Designing an antibody against a VapC45 PIN-like protein

The binder covers a mixed surface of helices, strands and loops on a VapC45 PIN-like domain-containing protein from Hyphomicrobiales. It is an antibody Fv, with a heavy chain (HC) and a light chain (LC). Every structure and every effect on binding here is a computational prediction, and nothing is measured.

Target: MKLLVDHNLSPAIARALQPLYPDHTFQALKDRFPPDTSDVDWMTELDRESGWAVLTKDLRIQSRPHERLALDRSKIVFFFLEGAWRKYSVPEAAARLIRLVPLMAKTVDIADRGRFALPINAGSKLRPHRD

Starting antibody: VH: QVQLTESGPGLVAPSQSLSITCTVSGFSLTEYSIHWVRQPPGKGLEWLVVIFGSGSTYYNSALKSRLSISKDNSKSQVFLKMNSLQTDDTAMYYCARLMTLDYWGQGTTLTVSS VL: DIELTQSPATLSVTPGDSVSLSCRASQSVGQALHWYQQKSHESPRLLIKYASTLESGIPSRFSGSGSGTDFTLSINSVETEDFGMYFCQQSKTQPLTFGGGTKLEIK

In silico complex, binder last:
Amino acid sequence: MKLLVDHNLSPAIARALQPLYPDHTFQALKDRFPPDTSDVDWMTELDRESGWAVLTKDLRIQSRPHERLALDRSKIVFFFLEGAWRKYSVPEAAARLIRLVPLMAKTVDIADRGRFALPINAGSKLRPHRD
Amino acid sequence: QVQLTESGPGLVAPSQSLSITCTVSGFSLTEYSIHWVRQPPGKGLEWLVVIFGSGSTYYNSALKSRLSISKDNSKSQVFLKMNSLQTDDTAMYYCARLMTLDYWGQGTTLTVSS
Amino acid sequence: DIELTQSPATLSVTPGDSVSLSCRASQSVGQALHWYQQKSHESPRLLIKYASTLESGIPSRFSGSGSGTDFTLSINSVETEDFGMYFCQQSKTQPLTFGGGTKLEIK
Repeated sequence: MKLLVDHNLSPAIARALQPLYPDHTFQALKDRFPPDTSDVDWMTELDRESGWAVLTKDLRIQSRPHERLALDRSKIVFFFLEGAWRKYSVPEAAARLIRLVPLMAKTVDIADRGRFALPINAGSKLRPHRD
Repeated sequence: QVQLTESGPGLVAPSQSLSITCTVSGFSLTEYSIHWVRQPPGKGLEWLVVIFGSGSTYYNSALKSRLSISKDNSKSQVFLKMNSLQTDDTAMYYCARLMTLDYWGQGTTLTVSS
Repeated sequence: DIELTQSPATLSVTPGDSVSLSCRASQSVGQALHWYQQKSHESPRLLIKYASTLESGIPSRFSGSGSGTDFTLSINSVETEDFGMYFCQQSKTQPLTFGGGTKLEIK
């Protein structure tokens, strides 16, 4: 699995996951693209490279009609950290994400696109993300 | 079909400035990033800079003070400028697309000599 | 910057031999490692992306493996057209960096 950690999450999450999963790729958007890179630009790069998933709290592009079309066309799997995730510290979020990497990897193996709410617990099922 | 073609002056004196152009076809510069990479004669590859579809740029910090990249989306052209040329800037200069560098131009030779 | 160390510097082989080229990263790049071939007087050509994915149009005798810090490009039954330079490149962290290359030459 190739996973990009969005601007709205700490780059430390990607750096913490990588040593534990050497067969996966974890990159921070902040370490790969300039801070002013538009959502359309980095999503377009990921879509051209194929096989990327994105971990994010929120995407502003969802509320912008002409940019929403680029999101809907992309072959990218999105995992959203909703609800209870917002109150976790970076270490607590990273600890929970370590246990969820297998679920995310299985989802990317099955689906080439989609928007999912990532559960708190590894035993729970993924649910569709709601705008 | 995807094509990239570099063009430049060939021979330039030390301390002068370089301008080289990458002309692309088969894809849109609004959707693909373009990278510049150089290779001194008989040596390895050095990444210089990227320009994204939006026009955002990111430079190799070792060369940032001397490099400038821009593009004209309507002409399908990307421009690299390099100031204060030295003899060790003598190299083949390539443009390539995407972070995987999936397509390369044929390159253009720059010789910096008196 | 992430350093990529390629070994050996030169590999002399007879056509029909099978060979392995090594690329070692100074820190983990996950699978964000790519392989290029450069023949004499030509531009580089993408062979393998993301450690093991064969680029469209590349012969199946080429394969890639590895993750993290240690990567291998394998050529099964080298053909005369395969002689030249081979470079690895990482895209995990900017700046993009290349290995110093391995020269594959006829014995």

Residues marked HC or LC are the antibody's, numbered sequentially along each chain, and unmarked residues are the target's. Each step makes one or more swaps in the template, the best design so far, and is compared with it.

Step 1. Problem: Would LC Thr93 to Ser be a predicted gain or loss for binding? Solution: A gain. In CDR-L3, threonine only grazes Asp31, whereas serine rests against it. Dropping a methyl group may let the loop settle closer, although LC Lys92 loses its hydrogen bond to the Phe26 backbone. This design becomes the template.

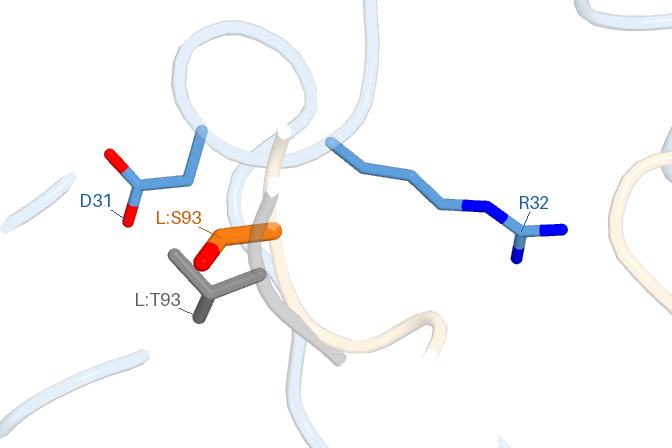
LC Thr93 to Ser near Asp31 and Arg32, with the old side chain gray, the new one orange and target residues blue. The close-ups each come from a single predicted structure, whose polar contacts are dashed; a bond that most other predictions lack is treated as absent in the text.

Step 2. Problem: Would HC Ser54 to Gln with LC Gly30 to Tyr be expected to disrupt binding? Solution: Yes, predicted binding suffers. In CDR-H2, HC Ser54 hydrogen-bonds to Asp41 through both backbone and side chain. Glutamine lies against Val40 and Asp41 but keeps only the backbone bond. LC Tyr30 adds contact with Gln18, while LC Ser91 loses its bond to Gln27. The lost bonds may outweigh the added packing. The template stays.

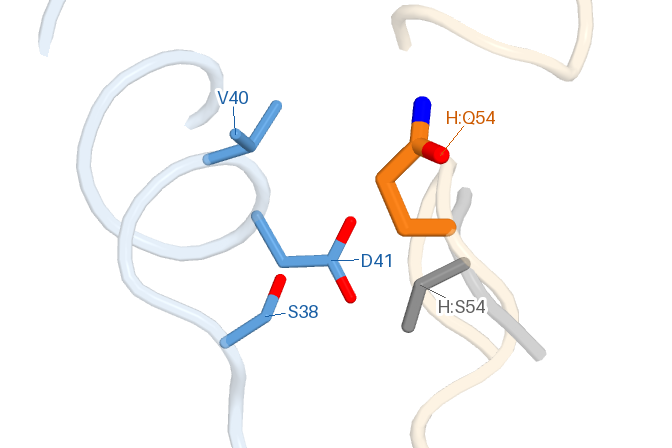
HC Ser54 to Gln beside Ser38, Val40 and Asp41.

Step 3. Problem: Is modelled binding better after HC Thr100 to Lys and LC Tyr50 to Arg, or not? Solution: Not. It is far worse. In CDR-L2, LC Tyr50 lies against Lys2, Glu49 and Trp52 and hydrogen-bonds to Glu49. Arginine keeps only the Lys2 contact, bringing like charges together. In CDR-H3, HC Lys100 hardly reaches the Glu49 that threonine touches, and the antibody moves on the target. Repulsion and the missing ring are plausible causes, though neither swap is tested alone. Both are dropped.

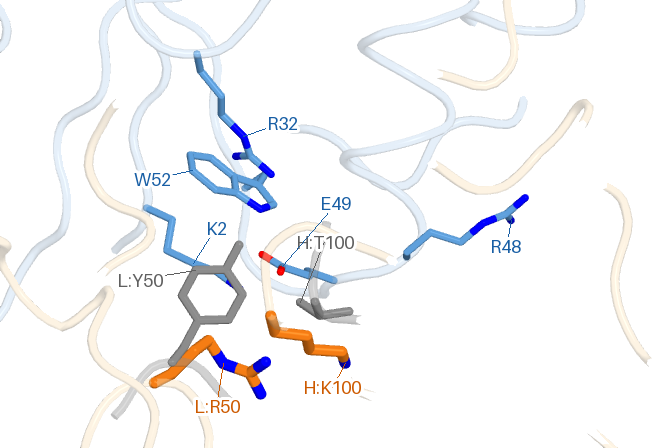
LC Tyr50 to Arg and HC Thr100 to Lys among Lys2, Arg32, Arg48, Glu49 and Trp52.

Step 4. Problem: Would HC Ser33 to Arg with LC Tyr50 to Leu count as affinity-maturing in the prediction? Solution: No, predicted affinity erodes sharply. The complex cannot be modelled reliably, so the new contacts are unknown. Arginine replaces a small CDR-H1 residue that hydrogen-bonds to Glu45, and leucine lacks the hydroxyl that tyrosine offers Glu49. Either could matter. The template stays.

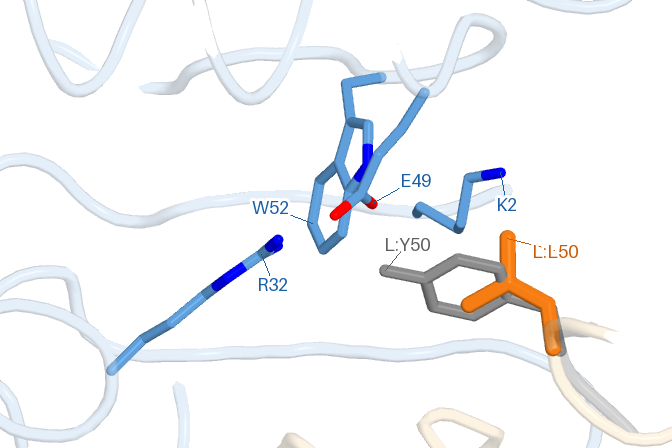
LC Tyr50 to Leu near Lys2, Arg32, Glu49 and Trp52, with the variant overlaid on the template's pose.

Step 5. Problem: Would HC Met99 to Gln, LC Gln31 to Lys and LC Lys92 to Tyr be a computed gain or loss for binding? Solution: A gain. HC Gln99 trades methionine's Phe33 contact and backbone bond to Glu45 for a hydrogen bond and packing with Arg32. In CDR-L1, LC Lys31 bonds through its backbone to Thr25, which glutamine only brushes. LC Tyr92 replaces a marginal contact by spreading over Gln18, Thr25, Phe26 and Gln27, with hydrogen bonds to the last two. The credit cannot be divided, and all three swaps enter the template.

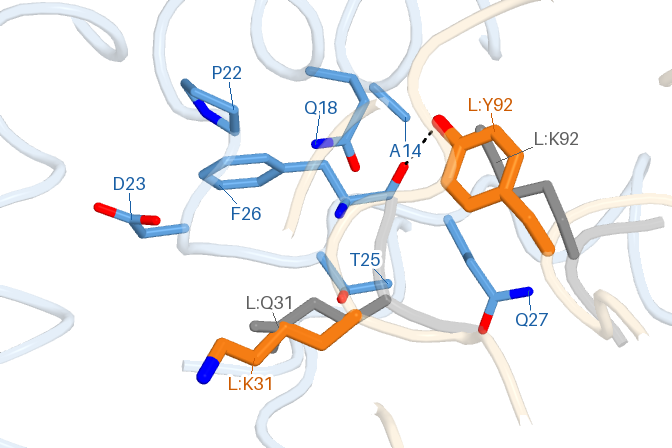
LC Lys92 to Tyr and LC Gln31 to Lys near Gln18, Pro22, Thr25, Phe26 and Gln27.

Step 6. Problem: Would HC Leu98 to Asp be predicted to disrupt binding? Solution: No, binding looks undisturbed in the model. Leucine in CDR-H3 leans on Arg48, and aspartate forms a salt bridge with it instead. However, the new charge sits near the negative Glu45, and HC Glu31 loses its own bridge to Arg48. These effects probably cancel. The template keeps leucine.

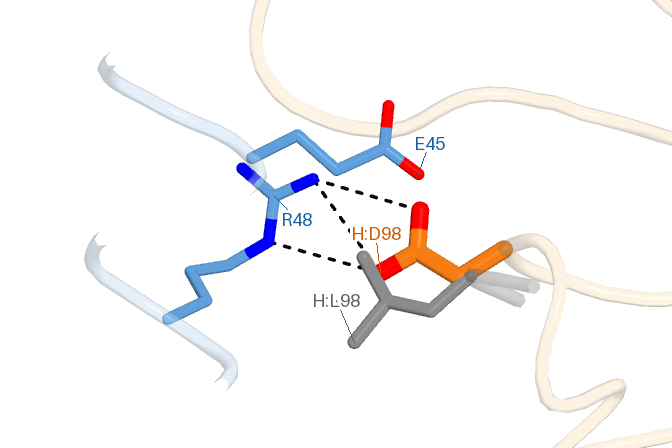
HC Leu98 to Asp beside Glu45 and Arg48.

Step 7. Problem: Is predicted binding better after HC Ser33 to Lys, or not? Solution: Not. It is much worse. Lysine replaces serine's hydrogen bond to Glu45 with a salt bridge, but also approaches the positive Arg32. The bridge from HC Glu31 to Arg48 disappears, as does LC Tyr50's contact with Trp52. As with arginine in step 4, a long positive side chain seems to fit poorly, even with an acid to pair with. Serine stays.

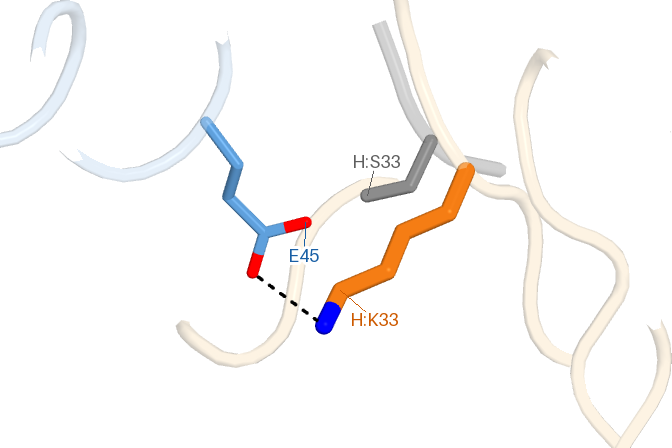
HC Ser33 to Lys beside Glu45.

Step 8. Problem: Would HC Ser56 to Ala with LC Tyr92 to Gly be expected to mature affinity? Solution: Yes, predicted affinity matures. HC position 56 is peripheral with either residue, and glycine gives up tyrosine's broad contact from Gln18 to Gln27. The antibody repositions, with HC Gln99 gaining bonds to the Arg32 backbone and Glu45, and HC Phe52 moving from Glu45 to Asp41. Less bulk may allow better seating overall, though neither swap is isolated. Both enter the template.

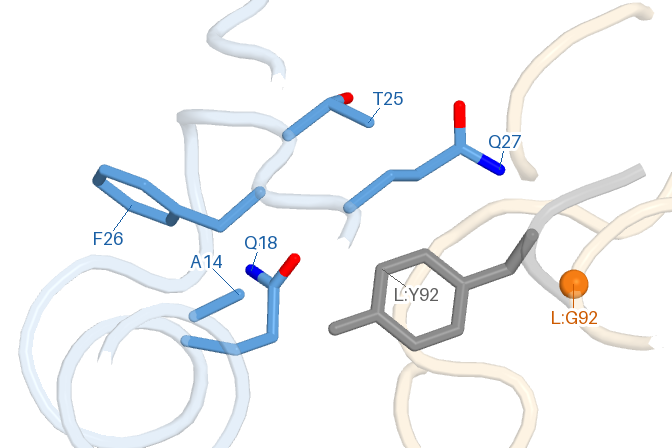
LC Tyr92 to Gly near Ala14, Gln18, Thr25, Phe26 and Gln27.

Step 9. Problem: Would HC Leu98 to Arg with LC Gly92 to Leu be a predicted gain or loss for binding? Solution: A large loss. HC Arg98 abandons Arg48 and bonds to the backbones of Thr44 and Leu46, while LC Leu92 engages Gln27 more closely than glycine. The binding position changes, and Arg48 loses both its bridge to HC Glu31 and its contact with HC Tyr32. An added positive charge may unsettle that cluster, though the leucine could contribute. The template stays.

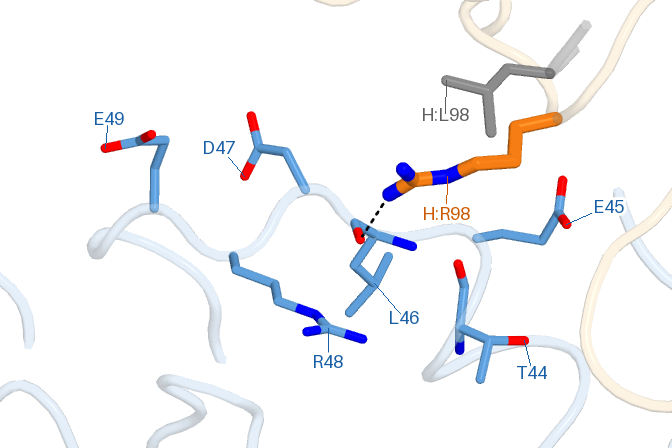
HC Leu98 to Arg beside the stretch from Thr44 to Glu49.

Step 10. Problem: Would HC Ser54 to Pro disrupt modelled binding? Solution: Yes, predicted binding is badly disrupted. Proline touches Val40, Asp41 and Thr44, but has neither a hydroxyl nor a backbone NH to donate, so the hydrogen bonds to Asp41 vanish. Together with step 2, this suggests that packing cannot replace those bonds. Proline may also strain the loop. Serine stays.

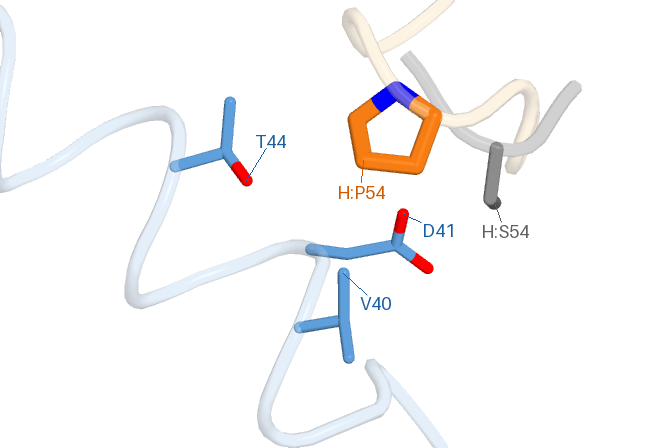
HC Ser54 to Pro beside Val40, Asp41 and Thr44.

Step 11. Problem: Is computed binding better after HC Leu98 to Asp and LC Lys31 to Ser, or not? Solution: Not. It is far worse, and no dependable binding arrangement emerges. In the template, HC Leu98 contacts Arg48, while LC Lys31 bonds to the Pro22 backbone and lies along Thr25, a reach serine probably lacks. The aspartate alone is neutral in step 6, which casts suspicion on the serine, but that test uses an earlier template. Neither swap is kept.

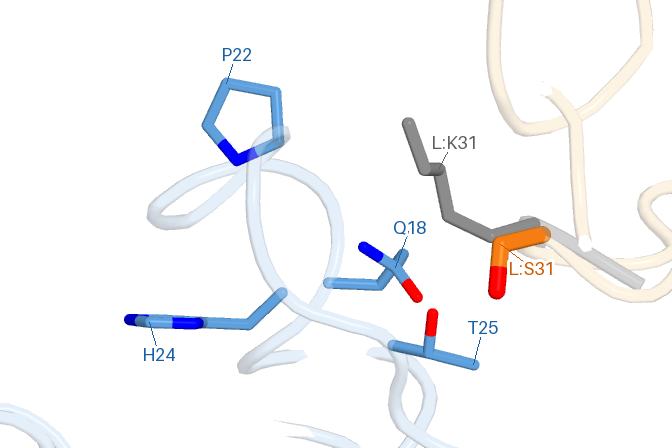
LC Lys31 to Ser near Gln18, Pro22, His24 and Thr25, with the variant overlaid on the template's pose.

Step 12. Problem: Would HC Tyr58 to Leu, LC Ala32 to Tyr and LC Gln94 to Ile be affinity-maturing in the model? Solution: No, expected affinity erodes severely. The variant's placement is too uncertain to read contacts from. In the template, HC Tyr58 rests on Pro34 and bonds to the Pro35 backbone, while LC Gln94 bonds to the backbones of Asp31 and Arg32 and touches Phe33 and Pro34. Leucine and isoleucine cannot make side-chain hydrogen bonds, and LC Tyr32 might crowd Gln27, which alanine just skims. The template stays.

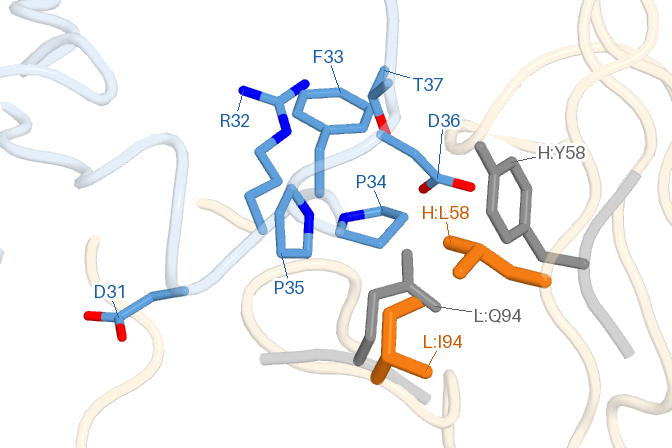
LC Gln94 to Ile and HC Tyr58 to Leu along the stretch from Asp31 to Thr37.

Step 13. Problem: Would HC Gln99 to Gly be a gain or a loss for predicted binding? Solution: Neither one. Glycine forfeits all of glutamine's contacts with Arg32 but keeps the backbone bond to Glu45. The side chain therefore appears dispensable, however well connected it looks. With no clear improvement, the template keeps glutamine.

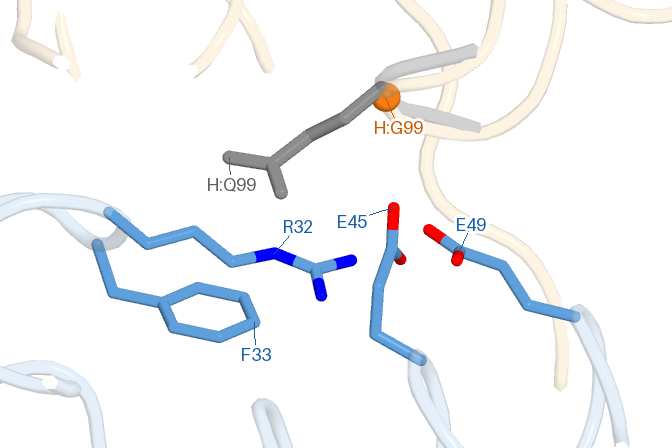
HC Gln99 to Gly among Arg32, Phe33, Glu45 and Glu49.

Step 14. Problem: Would HC Phe52 to Ile, HC Tyr58 to Thr and LC Ser93 to Tyr be expected to disrupt binding? Solution: Yes, modelled binding weakens. In CDR-H2, phenylalanine covers Phe33, Pro34 and Asp41, but isoleucine reaches only Phe33. HC Thr58 scarcely meets Pro34 and loses the Pro35 bond. LC Tyr93 stays peripheral, like serine, and the antibody shifts. Shrinking both rings probably leaves this target loop poorly covered. The swaps are dropped.

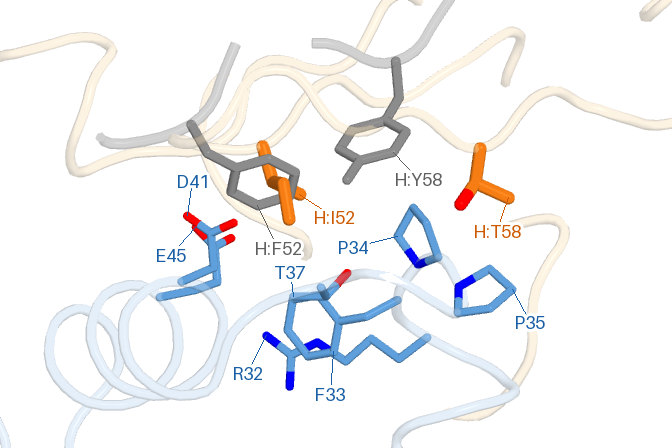
HC Phe52 to Ile and HC Tyr58 to Thr near Phe33, Pro34, Pro35 and Asp41.

Step 15. Problem: Is predicted binding better after HC Phe52 to Met, HC Tyr58 to Trp and HC Leu98 to Phe, or not? Solution: Not. It is far worse, although each new residue touches more of the target. HC Met52 adds Glu45, HC Trp58 spreads across Asp31 and Phe33 to Pro35, and HC Phe98 adds Glu45 and Glu49. Meanwhile, the hydrogen bond to Pro35, HC Glu31's salt bridge and HC Gln99's bond to Glu45 are lost. Extra bulk may displace useful polar contacts. The template stays.

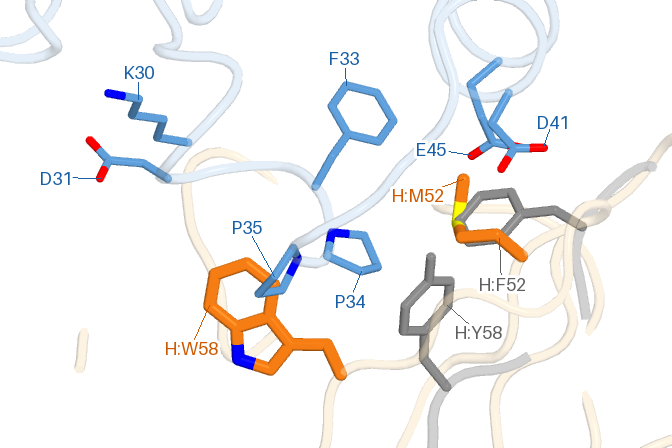
HC Phe52 to Met and HC Tyr58 to Trp near Asp31, Phe33, Pro34, Pro35, Asp41 and Glu45.

Step 16. Problem: Would HC Glu31 to Thr, HC Ser33 to Ile and LC Ser93 to Gln be predicted to mature affinity? Solution: No, computed affinity falls steeply. In CDR-H1, HC Thr31 makes a backbone bond to Arg48 in place of the salt bridge, and HC Ile33 presses on Glu45 without serine's hydrogen bond. LC Gln93 meets Asp31 more fully, but HC Gln99 loses its bonds to Arg32 and Glu45. Depriving charged target residues of polar partners is a likely cause. The template stays.

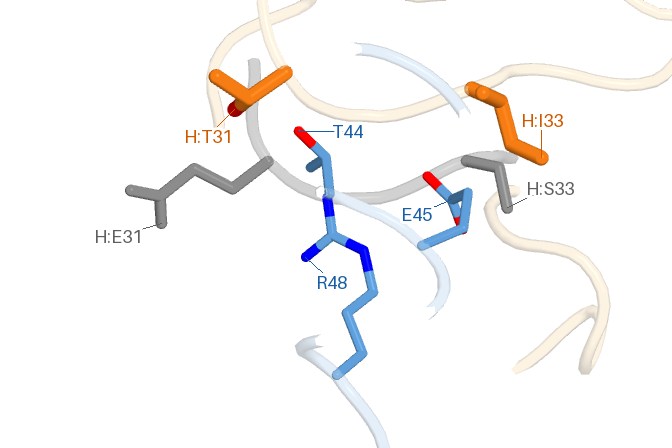
HC Glu31 to Thr and HC Ser33 to Ile near Thr44, Glu45 and Arg48.

The best design overall is the template from step 8. It carries HC Ser56 to Ala, HC Met99 to Gln, LC Gln31 to Lys, LC Lys92 to Gly and LC Thr93 to Ser. It is predicted to bind far better than the starting antibody, with a confidently modelled interface.

Final antibody: VH: QVQLTESGPGLVAPSQSLSITCTVSGFSLTEYSIHWVRQPPGKGLEWLVVIFGSGATYYNSALKSRLSISKDNSKSQVFLKMNSLQTDDTAMYYCARLQTLDYWGQGTTLTVSS VL: DIELTQSPATLSVTPGDSVSLSCRASQSVGKALHWYQQKSHESPRLLIKYASTLESGIPSRFSGSGSGTDFTLSINSVETEDFGMYFCQQSGSQPLTFGGGTKLEIK

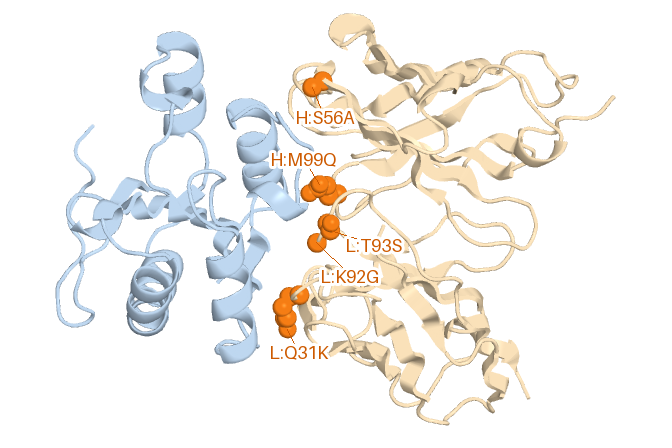
The whole final complex, with the target pale blue, the antibody pale orange and side chains that differ from the start as orange spheres.

What does this target want from a binder? Along the helix bearing Asp41, Glu45 and Arg48, the predictions favor small hydrogen-bond donors for the two acids, supplied by HC Ser54 and HC Ser33. Single swaps support both choices. Arg48 appears to suit the negative charge of HC Glu31, with HC Tyr32 and HC Leu98 alongside.

Elsewhere the evidence comes mainly from combined swaps. The predictions favor the rings of HC Phe52 and HC Tyr58 over the Phe33 to Pro35 loop, with polar LC Gln94 bonding to the nearby backbone. They also favor LC Tyr50 against Lys2, Glu49 and Trp52, and the long LC Lys31 at Pro22 and Thr25. Small residues serve well at LC positions 92 and 93, while HC position 99 can do without its side chain.

The predictions argue against larger residues at HC position 33, proline at HC position 54, and positive charge near Lys2, Arg32 or Arg48 on the pattern of steps 3, 7 and 9. Above all, they discourage trading well-placed hydrogen bonds for bulk that merely touches more surface.